# Designing a nanobody against a putative L-proline 4-hydroxylase

The target is a putative L-proline 4-hydroxylase from Cyclobacteriaceae.

Target sequence: MLNKDQIDAYQEQGYLHLTSWLQGDALVQIKEAIEKIEKLDGPEFFREKNSQKIRTVFAPEKFDASILELLEKSSLPILISQLLNTEFYLFQSKLNTKSSLESGVWSWHQDFKFWKEDGMIAPNALTVAILLSDVEVANGPVLAIPSSHKEGEVESYLNNPDGVHDENLKYMITQSTLAKMVKKHSPIIPFTGKAGDVHIFHCNLLHSSYQNMGVEDRKLLMFTFNPTDNIKEVTEPRPDYMVKRNRTALNPN

Starting nanobody: QVQLQESGGGLVQAGGSLRLSCTTSGFTLSGYTLSWFRQAPGEEREFVGAIIGRAGLTDYADSVKGRFTISRDNAKNTFYLQMNSLKTEDTAVYYCAALPLGKPYSSGPDTWDYWGQGTQVTVSS

The predicted pose of the binder on its target:
Amino acid sequence: MLNKDQIDAYQEQGYLHLTSWLQGDALVQIKEAIEKIEKLDGPEFFREKNSQKIRTVFAPEKFDASILELLEKSSLPILISQLLNTEFYLFQSKLNTKSSLESGVWSWHQDFKFWKEDGMIAPNALTVAILLSDVEVANGPVLAIPSSHKEGEVESYLNNPDGVHDENLKYMITQSTLAKMVKKHSPIIPFTGKAGDVHIFHCNLLHSSYQNMGVEDRKLLMFTFNPTDNIKEVTEPRPDYMVKRNRTALNPN
Amino acid sequence: QVQLQESGGGLVQAGGSLRLSCTTSGFTLSGYTLSWFRQAPGEEREFVGAIIGRAGLTDYADSVKGRFTISRDNAKNTFYLQMNSLKTEDTAVYYCAALPLGKPYSSGPDTWDYWGQGTQVTVSS
């Protein structure tokens, strides 16, 4: 259960780092499940343009029950209940992999800008990123601007109407907007840690990641949670594996 | 005006059971997260458990898990703490508390907006 200082830190800076949250046999089991999933293919699998290595696998729990068991039987639903304090559901799940020496760049963005087009009403979602590998500065960690979630939606421009799941995002942040955010807020920080660590971050936190210059792959298992009343129907929905529509509230164990 | 009032405290033998009630007024229970705290003499208030959201998700402190159960009756504007297998270490003043949905909460008492006056529970050996 999160203490008051952790709650206040999340509200102030827009993220949390929990050390050694997943450990021992549970961590081994999830890593083995992910290795099996990485040998599969399908519409859920998005690959790097040149290398064909996995960049993102959406809805990995469709392929191995242990992923959903981790979500439902761990302390995770309690932690999310503390931060949202309302009924919530799994909005999106994904495995993000950045292979050794792969470019794998994710440009600066806020997630809510994209999820608004999926019918998300207000920026009240959050993402849990579980490290499945050690992540050091060289491994292309997520970069974030602390407290930037308090800015609301920052100015962006339409870059690529058809761009998804690569470095050329549909909406991009200019260097001048980025410079203003860095000047106004704390310095850019990397989300580093050990396998089994967790980062939790607000859907309006400005974040990105650069290429993996290390010898190890970077693997993140990510779950996004949204309040059950914070969604509306849209006329052209994305596939269910990208944006889940089962609004069944999750129960803490 | 929001009000909470505990009842059902008293003296009980170790291994026994007791049920506390928290009667509320001035708000609808389904719009709030509801909790129980306790305070032994000379100690700070300690989180016991909470019932969270409209679905009634529950969470408990490790010291009471498996022995204590939180429930609510929205029609009666009342929520409960069922205490089983009581130990002398459970002796404390028990408080109910409430927090509107959408506000983050912690095991710390400072995050909770509304409090009852407390009811004494004494567990004898």

Every structure and outcome here is computed, and none comes from a measurement.

## Mutant 1

Problem: In the starting binder, L57 (CDR2) rests against target N251 and P252. In CDR3, P104 sits against target I7, Q11 and L83, and D110 meets target K4. What does L57->T + P104->T + D110->V do?

Solution: The modelled interface deteriorates sharply, so the starting design remains the current lead. No reliable binding pose emerges. Lost nonpolar contact may contribute, but the swaps cannot be judged separately.

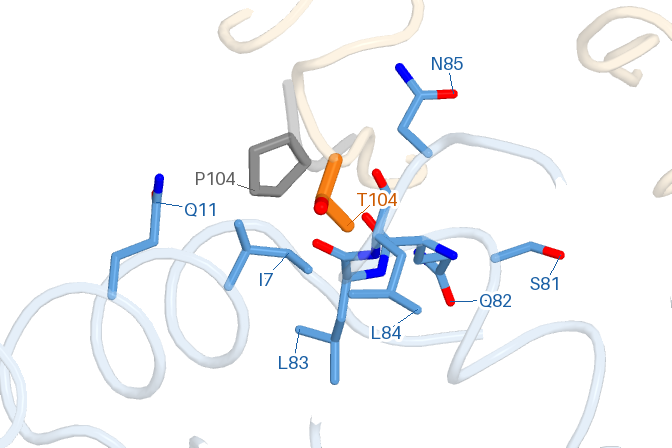
P104->T overlaid on the earlier pose near target I7, Q11 and L83, with the old side chain gray, the new one orange and target residues blue. Here and below, any dashes link polar atoms that lie close in one sampled model; the text follows the consensus of the predictions, so the two can differ.

## Mutant 2

Problem: Binder K103 in CDR3 hydrogen-bonds to target N85 through its backbone. How does the charge reversal K103->E fare?

Solution: It is computed to be unfavorable and is dropped. The binder's placement becomes uncertain, which the old contact does not explain, since glutamate offers the same backbone.

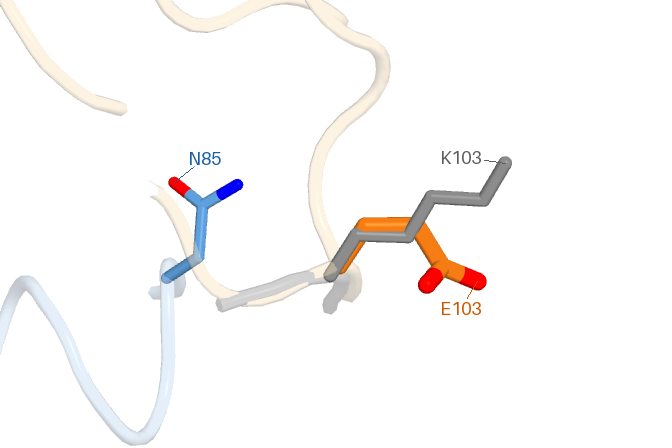
K103->E beside target N85.

## Mutant 3

Problem: Binder S107 in CDR3 lies against target M1. What follows from S107->G?

Solution: The modelled interface improves, and this mutant becomes the current lead. G107 only grazes target M1, L2 and Q82, but binder Y105 gains a hydrogen bond to target S81. Binder I52 moves from target S81 to T86, while binder R54 and L101 lose packing against target E87 and N85, respectively. Glycine's flexibility may let the loop settle differently.

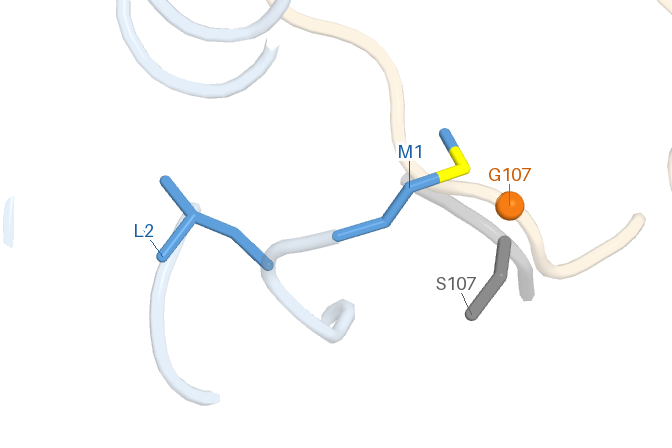
S107->G beside target M1 and L2.

## Mutant 4

Problem: In CDR3, binder G102 shares a backbone-to-backbone hydrogen bond with target N85, and P104 contacts target I7, Q11 and L83. What happens with G102->Q + P104->W?

Solution: The pair is computed to be strongly unfavorable and is discarded. No dependable pose is found. Both swaps add bulk and change backbone preferences, so either could distort the loop.

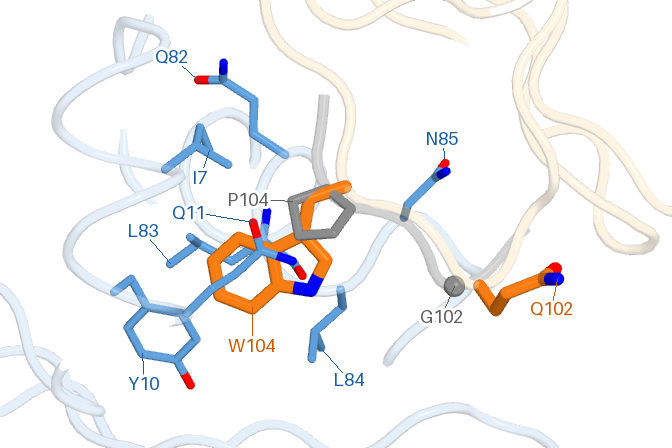
G102->Q + P104->W overlaid on the earlier pose near target I7, Q11, L83 and N85.

## Mutant 5

Problem: Binder T33 in CDR1 hydrogen-bonds to target N85. What is the effect of T33->S?

Solution: The modelled interface deteriorates, and the current lead keeps threonine. Serine makes the same hydrogen bond, so the contacts leave the loss unexplained.

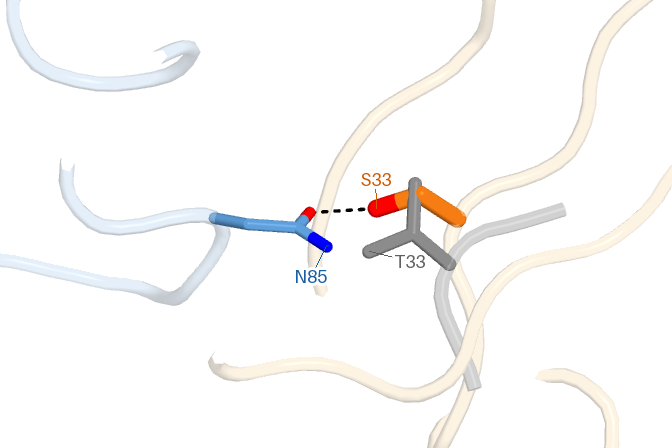
T33->S beside target N85.

## Mutant 6

Problem: Binder A55 (CDR2) touches target E87 and bonds to it through the backbone. In CDR3, L101 skims target N85, and P104 meets target I7, Q11 and L83. How does A55->Y + L101->F + P104->L fare?

Solution: The modelled interface deteriorates greatly, and the swaps are dropped. The binder cannot be placed reliably. Larger side chains may crowd the site, or the loop may need proline's rigidity.

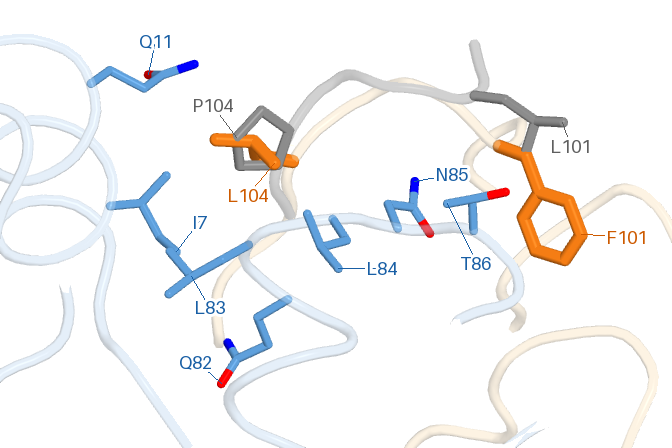
L101->F + P104->L near target I7, Q11, L83 and N85.

## Mutant 7

Problem: Binder T33 and the backbone of binder K103 both hydrogen-bond to target N85. What does T33->S + K103->E do to the current lead?

Solution: The combination is computed to be unfavorable and is set aside. The bonds persist, and binder R54 even gains packing and a salt bridge with target E87. These contacts do not explain the decline, though each swap is also unfavorable alone.

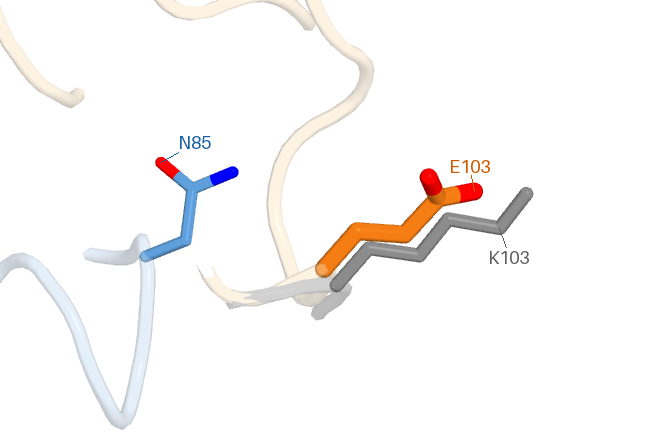
K103->E next to target N85.

## Mutant 8

Problem: Binder T58 (CDR2) brushes target N251 through N253, and binder G102 bonds to the backbone of target N85. Binder Y105 (CDR3) lies against target M1, S81, Q82 and N85, hydrogen-bonding to S81 and Q82. What comes of T58->L + G102->T + Y105->N?

Solution: This set is computed to be highly unfavorable, so the current lead stands. No clear pose remains. Branching at position 102 or losing the large ring at 105 could be responsible.

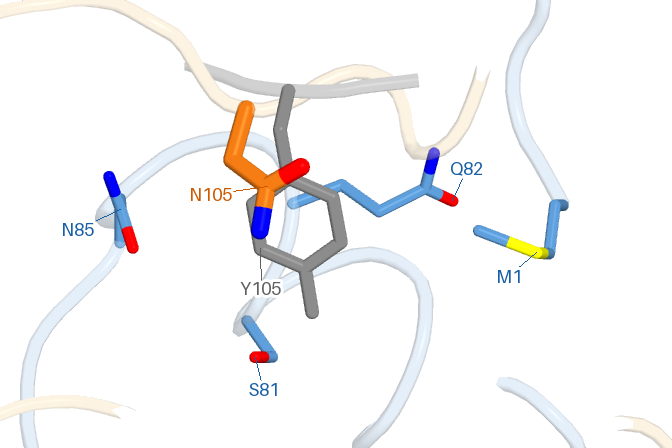
Y105->N overlaid on the earlier pose near target M1, S81, Q82 and N85.

## Mutant 9

Problem: Binder I52 (CDR2) contacts target T86, binder Y105 spans target M1, S81, Q82 and N85, and binder G107 grazes target M1, L2 and Q82. What about I52->L + Y105->L + G107->T?

Solution: The change is computed to be roughly neutral and is not adopted. The pose shifts. L52 meets target I78 and S81, L105 keeps its backbone bonding to target Q82 but loses the bond to S81, and T107 contacts target M1 and bonds to the backbone of target L2.

Elsewhere, binder A50 reaches target M1 and binder R54 reaches target P252 and N253, while binder A55 and P104 release target E87 and I7, respectively. Gains and losses plausibly cancel.

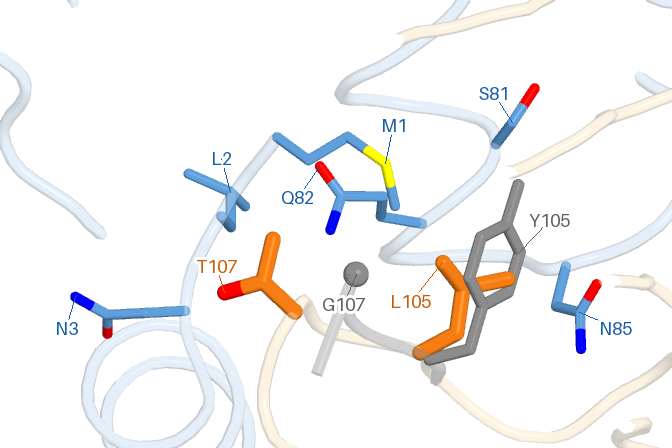
Y105->L + G107->T near target M1, L2, Q82 and N85.

## Mutant 10

Problem: In the binder's CDR3, G102 bonds to target N85, Y105 covers target M1, S81, Q82 and N85, and T111 touches target K4. What results from G102->Y + Y105->A + T111->A?

Solution: The modelled interface deteriorates severely, and nothing is kept. The pose is unresolved. Tyrosine may not fit where glycine sits, and the alanines probably give up contact surface.

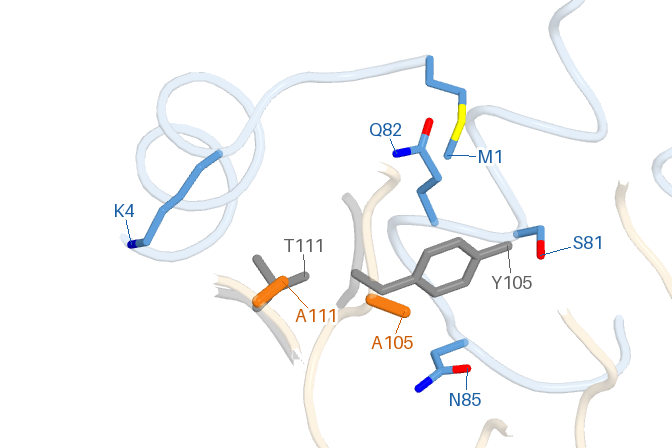
Y105->A + T111->A overlaid on the earlier pose near target M1, K4, S81 and Q82.

## Mutant 11

Problem: The backbone of binder P100 in CDR3 hydrogen-bonds to target N85. How does P100->L fare?

Solution: The modelled interface holds about level, and proline stays. Leucine preserves the bond, suggesting that the backbone matters more here than the side chain.

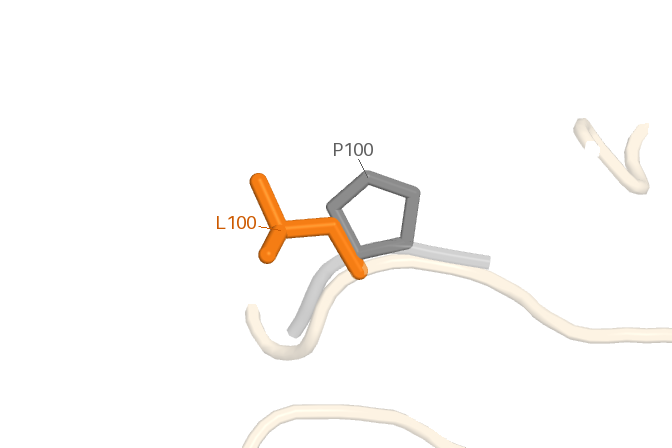
P100->L, with no target residue near enough to draw.

## Mutant 12

Problem: Binder L57 contacts target E87, N251 and P252, while binder G108 (CDR3) has no consistent partner. What does L57->F + G108->S do?

Solution: The pair is computed to be favorable and joins the current lead. F57 lies along target A249 through P252, and S108 reaches target K4, although binder I52 leaves target T86. The broad ring may suit that loop, but either swap could supply the gain.

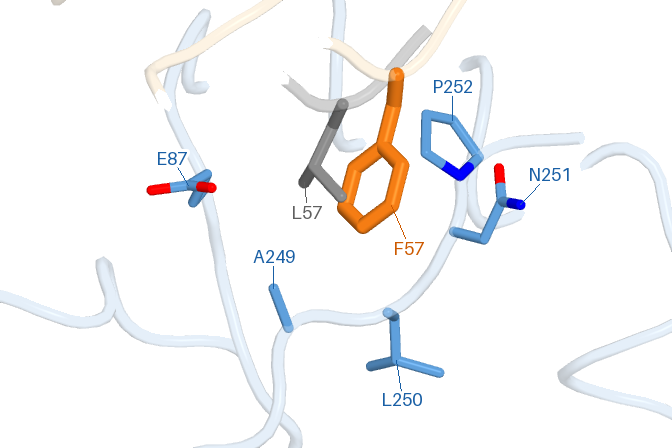
L57->F near target E87 and A249 through P252.

## Mutant 13

Problem: In the binder's CDR2, G53 skims target E87, and R54 forms salt bridges with target E87 and D229. Binder L101 lightly touches target N85 and T86. What follows from G53->A + R54->F + L101->I?

Solution: The modelled interface deteriorates steeply, leaving the current lead in place. No trustworthy pose appears. Phenylalanine cannot pair with the acidic residues, a likely cause that this mutant does not isolate.

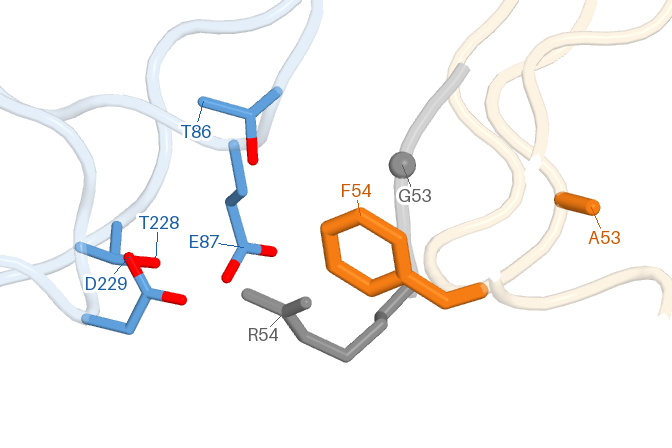
G53->A + R54->F near target E87 and D229.

## Mutant 14

Problem: Binder P104 nestles against target helix residues I7, Q11 and L83. What is the effect of P104->G?

Solution: The swap is computed to be unfavorable, so proline is retained. Glycine only brushes those residues and target Q82. Proline's ring probably provides both nonpolar contact and loop stiffness.

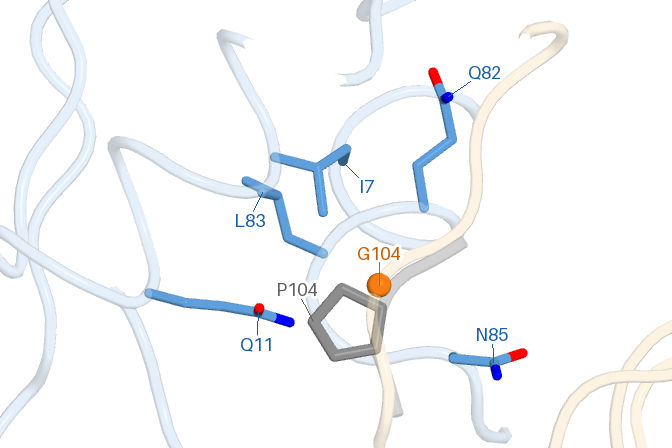
P104->G near target I7, Q11, Q82 and L83.

## Mutant 15

Problem: Binder T33 bonds to target N85, binder A55 touches and bonds to target E87, and binder D59 (CDR2) grazes target M1, I78 and N253. How does T33->S + A55->G + D59->E fare?

Solution: The modelled interface improves, and all three swaps enter the current lead. S33 and G55 keep the hydrogen bonds, G55 gives up alanine's packing, and E59 just skims target M1 and I78. Binder I52 gains contact with target N85, while the binder's framework F47 loses target M1. Since T33->S alone is unfavorable in an earlier lead, the other swaps or the changed background may be responsible. The contacts do not settle it.

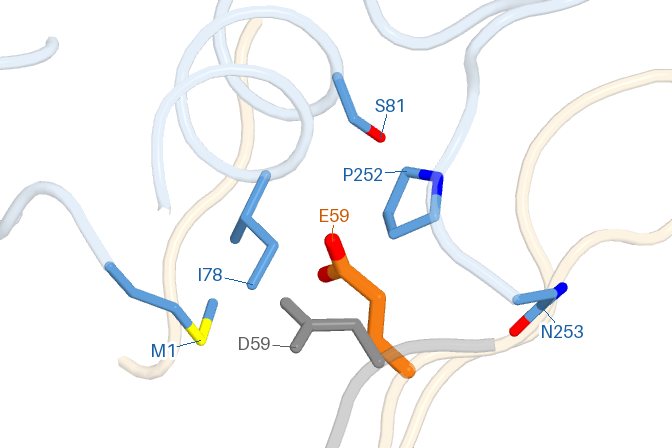
D59->E near target M1, I78 and N253.

## Mutant 16

Problem: Binder F57 rests against target E87, N251 and P252, and binder L99 (CDR3) brushes target N85. What happens with F57->D + L99->G?

Solution: Together they are computed to be very unfavorable and are discarded. The binder has no settled placement. Aspartate may be repelled by target E87, and glycine may loosen CDR3.

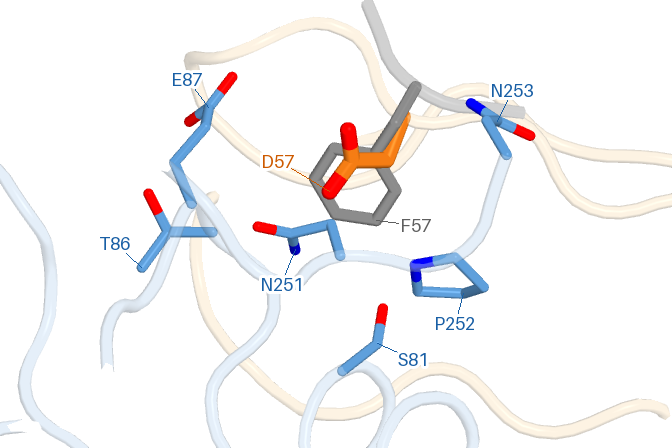
F57->D overlaid on the earlier pose near target E87, N251 and P252.

## Mutant 17

Problem: Binder G56 (CDR2) and L99 lightly touch target E87 and N85, respectively, and binder Y105 contacts target M1, S81, Q82 and N85. What comes of G56->S + L99->I + Y105->A?

Solution: The modelled interface deteriorates sharply, and the current lead is unchanged. No reliable pose is predicted. Removing tyrosine's broad surface is a plausible cause, though the other swaps may contribute.

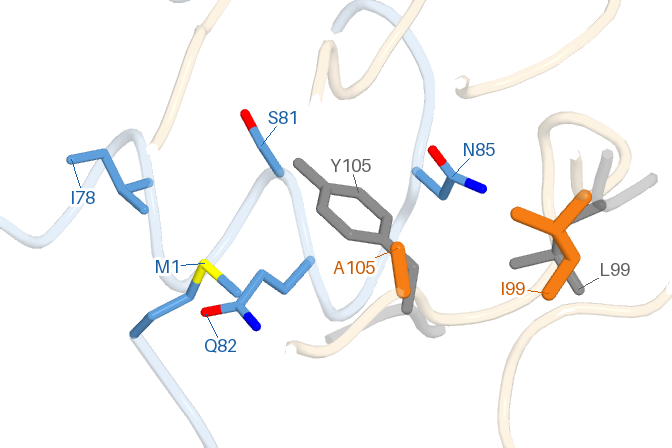
L99->I + Y105->A near target M1, S81, Q82 and N85.

## The best design

Mutant 15 is the overall best, carrying T33->S + A55->G + L57->F + D59->E + S107->G + G108->S. Its interface is confidently predicted and is computed to be far better than the starting one.

Final sequence: QVQLQESGGGLVQAGGSLRLSCTTSGFTLSGYSLSWFRQAPGEEREFVGAIIGRGGFTEYADSVKGRFTISRDNAKNTFYLQMNSLKTEDTAVYYCAALPLGKPYSGSPDTWDYWGQGTQVTVSS

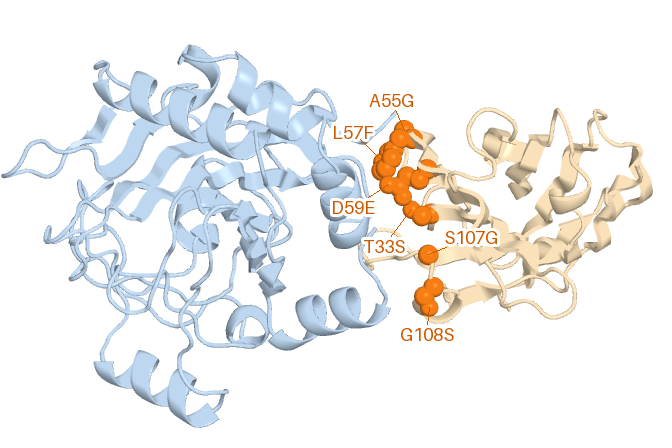
The whole final complex, with the target pale blue, the binder pale orange and side chains that differ from the start as orange spheres.

## What this target wants from a binder

The predictions favor a binder that surrounds target N85 with hydrogen bonds, from a hydroxyl at binder position 33 and the backbone at 100, 102 and 103. They favor proline at binder 104 against target I7, Q11 and L83, and a large side chain at binder 105 beside target Q82. Tyrosine serves there, while leucine is tolerated alongside other swaps. Glycine at binder 107 is the only gain traced to a single swap. Binder S108, D110 and T111 meet target K4.

In the binder's CDR2, the predictions favor positively charged R54 near target E87 and D229, a small residue at 55, and a hydrophobic side chain such as phenylalanine at 57 against target N251 and P252.

They disfavor K103->E, P104->G and T33->S as lone swaps. Replacing binder G102 or R54, shrinking Y105 to alanine or asparagine, and making position 57 polar also look risky, although that evidence comes only from combined swaps.